How can a helical binder grip a patch of β-strands where greasy side chains lie among polar groups? The greasy ones favor burial, but any amide or backbone group buried with them needs a partner to replace the water it loses. The target, a DUF6916 family protein from Brevundimonas, poses this problem for a 91-residue minibinder.

Target sequence: MKLLAIQDFAAARNQTFDLTMGADTSMPLTLVEVKSLSPTLAPGTMRAPFSLMFRSQSAVVLPQKIYGLRNAVMGALQVFLVPVARDREGIVYQAVFN

Starting binder: EKKLINKLIKTIQKLLKELKKLKSDKYELFIKSQRKFFKSLKEAKSKYKDDDPEYVDFFKSEYGFEVTEEKVSELIANMKLQIKIFKKEDQ

Predicted starting complex, target first:
Amino acid sequence: MKLLAIQDFAAARNQTFDLTMGADTSMPLTLVEVKSLSPTLAPGTMRAPFSLMFRSQSAVVLPQKIYGLRNAVMGALQVFLVPVARDREGIVYQAVFN
Amino acid sequence: EKKLINKLIKTIQKLLKELKKLKSDKYELFIKSQRKFFKSLKEAKSKYKDDDPEYVDFFKSEYGFEVTEEKVSELIANMKLQIKIFKKEDQ
Repeated sequence: MKLLAIQDFAAARNQTFDLTMGADTSMPLTLVEVKSLSPTLAPGTMRAPFSLMFRSQSAVVLPQKIYGLRNAVMGALQVFLVPVARDREGIVYQAVFN
Repeated sequence: EKKLINKLIKTIQKLLKELKKLKSDKYELFIKSQRKFFKSLKEAKSKYKDDDPEYVDFFKSEYGFEVTEEKVSELIANMKLQIKIFKKEDQ
């Protein structure tokens, strides 16, 4: 089992992640922010926490749930996405890794 | 499995009370998402019996998670951290 850390996502910033919607359907997301939430490990944790922001240009707000994402560099991921903001450039989703 | 879903429901209910204290509109979409998730979990809980195989399939297909102690604990921890982030940003 491989524990993902902030540096695994740093190289994928501004790249496209394809969100799986169905068997042959996907929605592109752009990884627009990779942010450290704490500079150090909290006692009893194995990973410094970080957050990711993904932007969709679709007008549809996806519900909060775990989605399959795929990216050429990182491969397949299962990520809990929460819609957090909407502006004229689309909808922003946040994922928190703790 | 219904015990784990009850844990999620109670956690979300507490988080919604904390979110009501935030007066900024910038968290509107986040708050809406938590309310929808809360409603969906309650509806699923009332619809399915504890040992119903459709219960497990429903959550996997609708929300992408398996109803296990490990997955539910992970979701709860991440939700608490998301609220902590937003409370700090609201300050």

Every structure and binding effect here is a computed estimate, presumably reasonable but never measured.

Initially, the binder's helix 2 lies against target Gln64 and the stretch from Phe80 to Ala85. Helix 3 and the following loop meet target Ile66, while helix 4 reaches target Leu37, Phe80, Val96 and Asn98. Each design is built on the baseline, meaning the best design so far.

## Design 1

True or false: Q34H+G64Q+N78I binds less tightly than the starting baseline. True, it is predicted to bind far less tightly.

In the baseline, binder Gln34 hydrogen-bonds to target Gln64, binder Asn78 bonds to the backbone of target Val96, and the binder's Gly64 only grazes the target. Isoleucine's side chain cannot hydrogen-bond, which may matter, but the variant has no reliable pose and no substitution can be singled out.

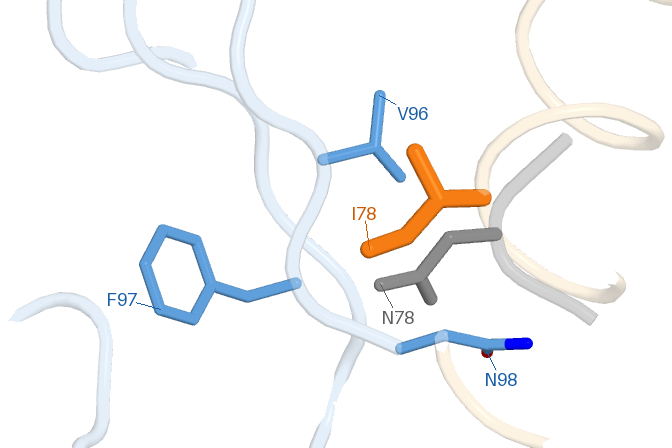
N78I near target Val96 and Asn98, with the variant laid onto the earlier pose, the old side chain gray, the new one orange and target residues blue. Only one of the repeated predictions is pictured each time, with dashes for its possible hydrogen bonds; the text goes by what most predictions agree on, which may be fewer bonds.

## Design 2

Is K26E+A77E+N78F a gain-of-affinity change? No, it reduces predicted affinity.

Binder position 78 again loses its amide, while glutamates replace residues that brushed target Val84 and Asn98. The model cannot place this variant with confidence, so the missing hydrogen bond remains only a suspect.

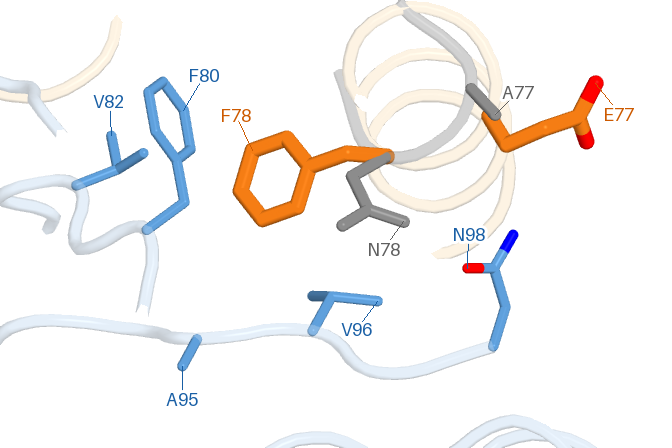
N78F and A77E with target Phe80, Val96 and Asn98.

## Design 3

How would you describe the impact of L29M+F30L+S33D on binding? Negative, the model suggests.

On helix 2, binder Met29 trades target Val84 for Arg86 and Ile91, and binder Leu30 loses phenylalanine's contact with target Val82. Binder Asp33 hydrogen-bonds to the side chain and backbone of target Gln64, perhaps without repaying the cost of burying a charge or disturbing the packing.

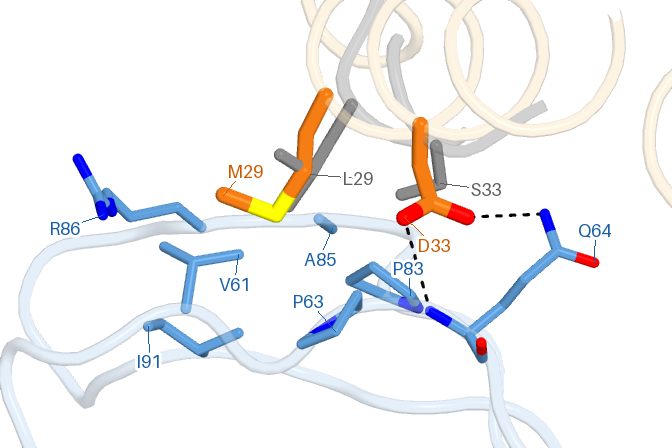
L29M and S33D with target Gln64, Pro83, Arg86 and Ile91.

## Design 4

True or false: F65H+L75V would cost the binder some binding. False; predicted binding is retained, and the baseline stays.

Binder His65 keeps the loop's contact with target Ile66 and adds a hydrogen bond to target Gln78. Binder Val75 still meets target Phe80 and also reaches Ile66, so a smaller aliphatic group seems adequate here.

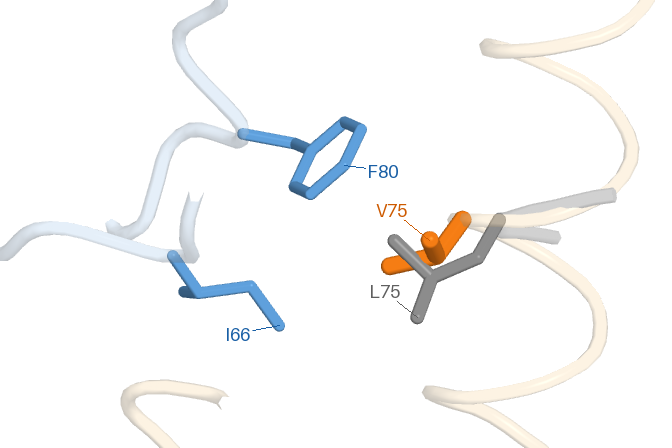
L75V with target Ile66 and Phe80.

## Design 5

Does L29V+A77S+Q82A leave the binder binding better or worse than the baseline? Worse, by prediction.

Binder Val29 keeps target Pro83 and gains Arg86, but gives up Val61, Val84 and Ala85. Binder Ala82 loses glutamine's packing against target Val82 and Val96, while binder position 77 remains marginal. The shorter side chains plausibly leave hydrophobic surface uncovered.

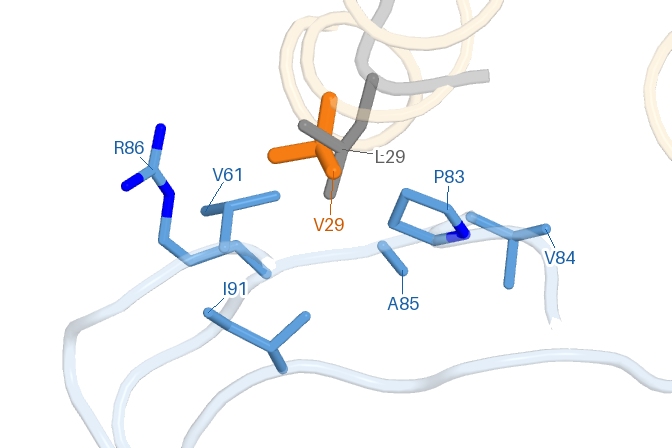
L29V with target Val61, Pro83, Ala85 and Arg86.

## Design 6

How does E62F+L75W fare against the baseline? It fares worse in the model.

Binder Phe62 loses glutamate's faint contact with target Lys65. Binder Trp75 rests on target Phe80 as leucine did, finding no new partner, and binder Leu81 shifts from target Val96 to Pro49. The bulky indole may be displacing helix 4.

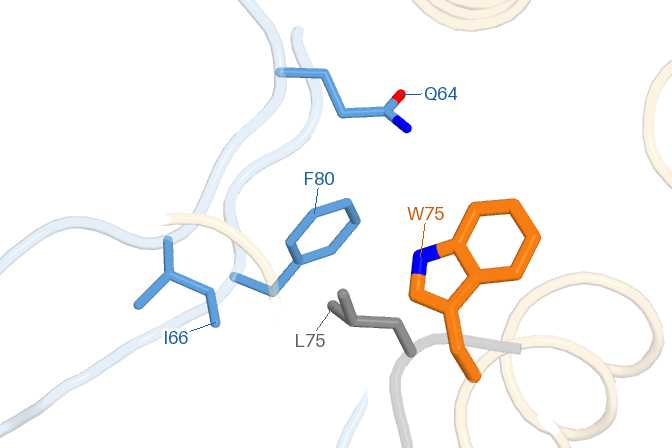
L75W with target Gln64, Ile66 and Phe80.

## Design 7

True or false: Q34S+E62N+F65L binds less tightly than the baseline. False; it is predicted to bind more tightly and becomes the new baseline.

Each binder position keeps its role: Ser34 hydrogen-bonds to target Gln64, Asn62 skims target Lys65, and Leu65 covers target Ile66. Elsewhere, hydrogen bonds appear from binder Ser33 to target Gln64, and from binder Asn78 and the Ala77 backbone to target Asn98, though some packing on target Val84 and Val96 goes. Smaller side chains may let polar partners align, but the credit belongs to the set.

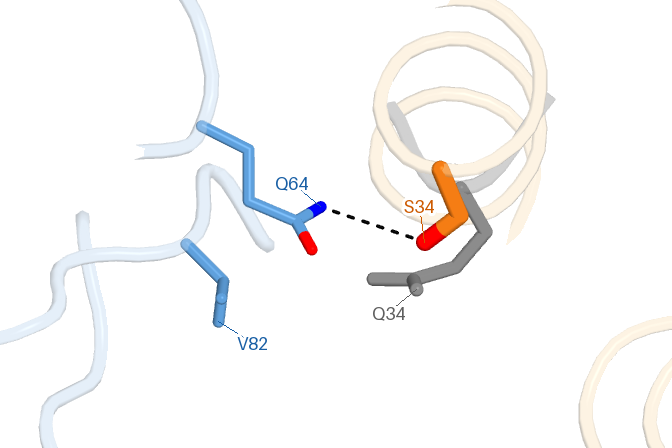
Q34S with target Gln64 and Val82.

## Design 8

Is L75N a gain-of-affinity substitution? No, predicted affinity falls sharply.

Binder Leu75 lay against target Phe80, and with asparagine no dependable pose emerges. The two side chains are similar in size, and valine was tolerated in design 4, so polarity is the likely problem: an aromatic ring offers an amide little in exchange for its water.

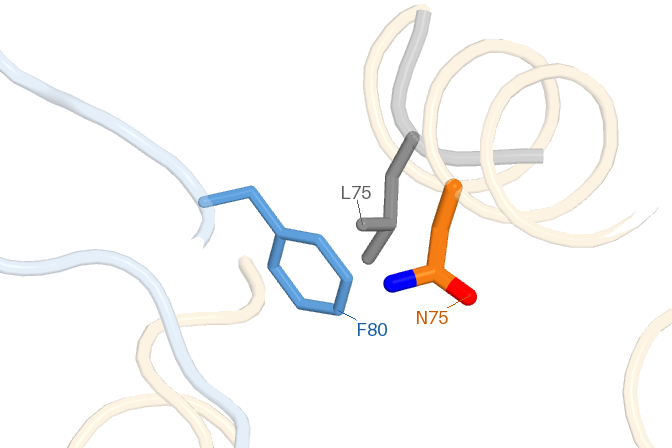
L75N with target Phe80.

## Design 9

What is the impact of L65E on binding? Strongly negative, according to the prediction.

Binder Glu65 abandons leucine's packing on target Ile66 and merely brushes target Gln78. The backbone hydrogen bond between binder Tyr63 and target Ile66 also disappears, as does the bond from binder Asn78 to target Asn98. A carboxylate probably resists burial here, unseating the neighboring backbone.

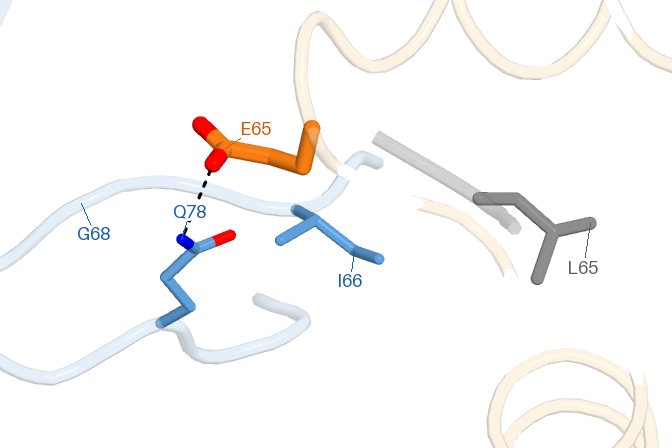
L65E with target Ile66 and Gln78, the old binder laid onto the new pose.

## Design 10

True or false: L29M+F30L+F37V would cost the binder some binding. True, the model expects a loss.

Binder Met29 keeps leucine's partners and adds target Arg86, binder Leu30 stays on target Val82, and binder Val37 settles against target Gln64. Binder Gln82 loses a hydrogen bond to target Gln94 but gains packing on Val96. These mixed changes do not clearly explain the result.

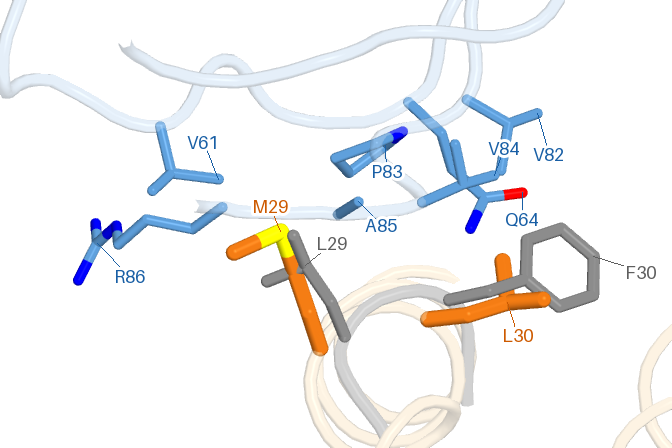
L29M and F30L with target Val61, Val82, Pro83 and Arg86.

## Design 11

Does F30A+I31V+L81I leave binding better or worse? Neither; predicted binding looks about equal, so the baseline stands.

Binder Ala30 leaves target Val82 but meets Val84 and forms a backbone hydrogen bond with target Pro83, possibly offsetting the lost ring. Binder Ile81 keeps target Val96 and Asn98 while losing Leu37. Binder position 31 has no lasting target contact either way.

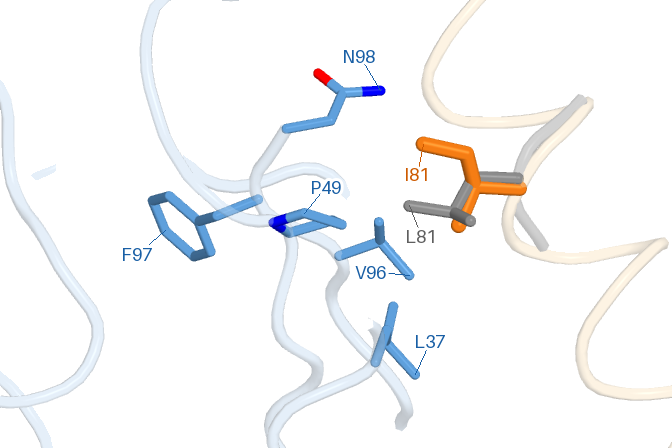
L81I with target Leu37, Val96 and Asn98.

## Design 12

How does N78Q fare against the baseline? It is predicted to fare better, and is carried forward.

Binder Asn78 packed against target Val96 and hydrogen-bonded to Asn98, whereas the glutamine only grazes target Phe80 and Val96. Binder Ala77 also loses its bond to target Asn98, but binder Gln82 regains target Val96. The longer amide may let helix 4 sit more favorably, though its own contacts do not explain the gain.

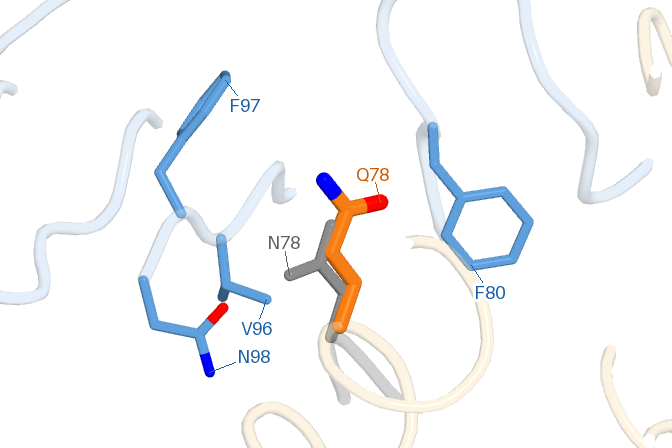
N78Q with target Phe80, Val96 and Asn98.

## Design 13

True or false: Q82N+I85L binds less tightly than the baseline. True, as modelled.

Binder Asn82 preserves the hydrogen bond to target Gln94 and the packing on Val96, but no longer reaches target Val82. Binder Leu85 holds target Leu37 and lets go of Val96. Both substitutions conserve chemistry, suggesting that length or branching matters over these valines.

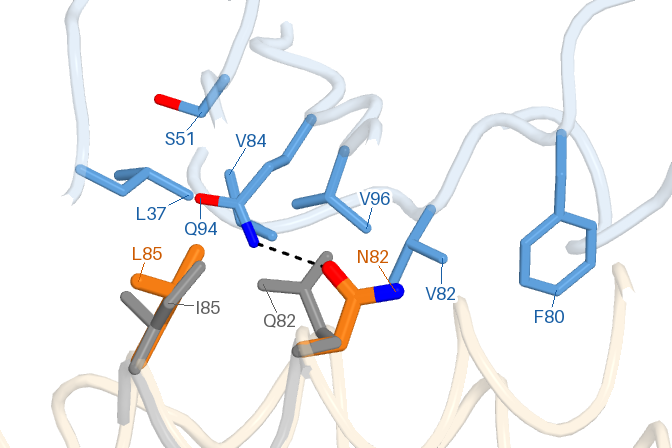
Q82N and I85L with target Leu37, Val82, Gln94 and Val96.

## Design 14

Is G64L a gain-of-affinity substitution? No, it lowers computed affinity.

Binder Leu64 hardly touches target Ile66, just like the glycine. Helix 2 gains contacts, but binder Tyr63 loses its backbone bond to target Ile66, and helix 4 loses some packing on target Phe80 and Asn98. Glycine permits backbone angles that strain other residues, and this loop may need them.

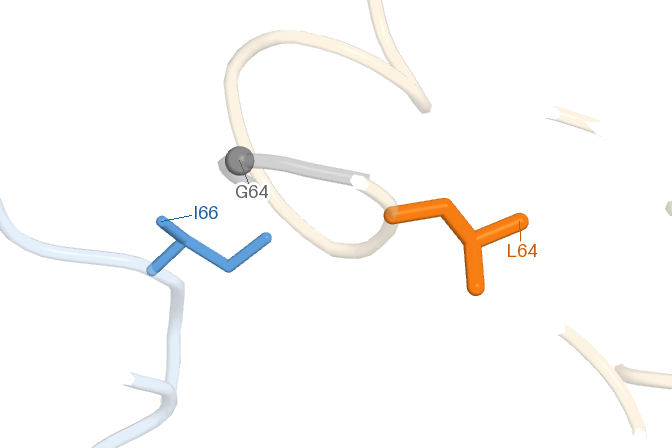
G64L with target Ile66, the old binder laid onto the new pose.

## Design 15

How would you describe the impact of F30A+K84F? Negligible by prediction, leaving the baseline in place.

Binder Ala30 gives up firm contact with target Val82, while binder Phe84 reaches target Leu41 from a previously unengaged position. The effects may cancel, or both may be small.

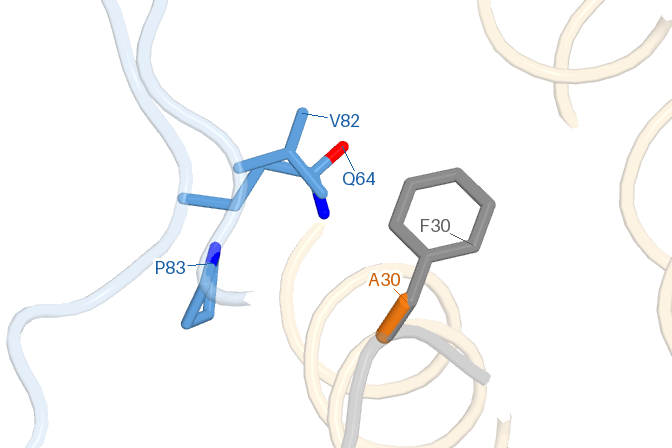
F30A with target Gln64, Val82 and Pro83.

## Design 16

True or false: L65I+M79W would cost the binder some binding. True, predicted binding weakens.

Binder Ile65 loses leucine's hold on target Ile66, perhaps because branching near the backbone fits this loop poorly. Binder Trp79 keeps methionine's contact with target Phe80 and adds a hydrogen bond to Gln64, while binder Gln82 slips off target Val96. Either substitution could be responsible.

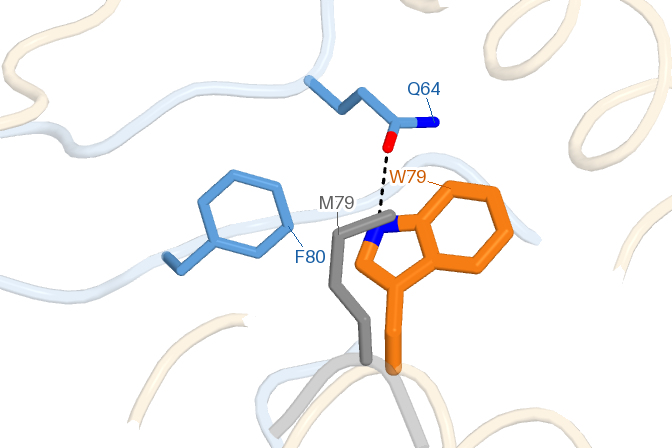
M79W with target Gln64 and Phe80.

## Design 17

Does K26M+L81M leave binding better or worse? Far worse, in the prediction.

Binder position 26 still only skims target Val84. Binder Met81 keeps target Leu37 and Val96 but swaps Asn98 for Pro49, and binder Ile85 loses target Val96. These modest shifts do not account for so large a drop, and removing the lysine's charge may contribute.

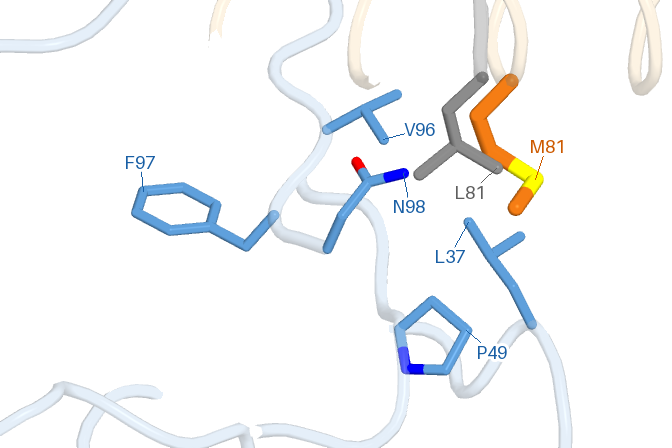
L81M with target Leu37, Pro49, Val96 and Asn98.

## Design 18

How does Y63F+A77N fare against the baseline? It fares better in the model, and both substitutions are kept.

Binder Phe63 retains the backbone bond to target Ile66, which needs no hydroxyl, and binder Asn77 touches target Asn98 as lightly as alanine did. Binder Phe37 gains packing on target Gln64, but the contacts leave the improvement largely unexplained.

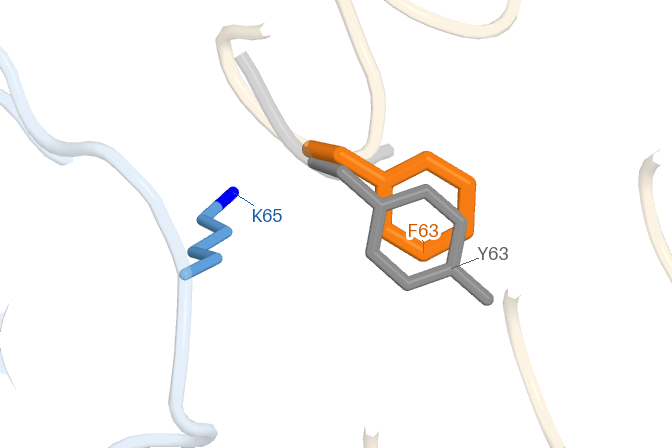
Y63F with target Lys65.

## What this target wants

Design 18 is the overall best, carrying Q34S+E62N+Y63F+F65L+A77N+N78Q. It is predicted to bind far better than the start, with a confidently modelled interface.

Final binder: EKKLINKLIKTIQKLLKELKKLKSDKYELFIKSSRKFFKSLKEAKSKYKDDDPEYVDFFKSNFGLEVTEEKVSELINQMKLQIKIFKKEDQ

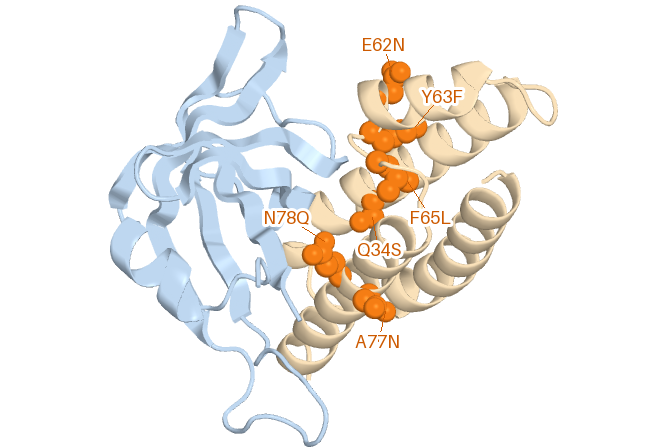
The final complex, with the target pale blue, the binder pale orange and side chains that differ from the start as orange spheres.

The predictions favor moderately sized hydrophobic side chains over target Ile66 and Phe80. Binder Leu65 and Leu75 supply them, joined by Met79, and glutamate at 65 or asparagine at 75 is very costly even alone. They also favor binder Gly64, apparently to preserve the backbone bond from binder Phe63 to target Ile66.

On helix 4, the favored binder has Leu81 and Ile85 over target Leu37 and Val96, with binder Phe86 on target Val84. Glutamine suits binder positions 78 and 82, where it lies along target valines and, at 82, also bonds to target Gln94. On helix 2, binder Leu29 covers target Val61, Pro83 and Ala85, while binder Ser33 and Ser34 give target Gln64 small polar partners and binder Phe37 packs against it. The ring of binder Phe30 appears more dispensable.

Judging only from combined substitutions, the predictions discourage replacing binder Leu29, shortening binder Gln82, and placing tryptophan at 75, hydrophobic residues at 78 or methionine at 81. Overall they favor closely fitted nonpolar packing with neutral hydrogen-bonding partners beside it, over added bulk or buried charge.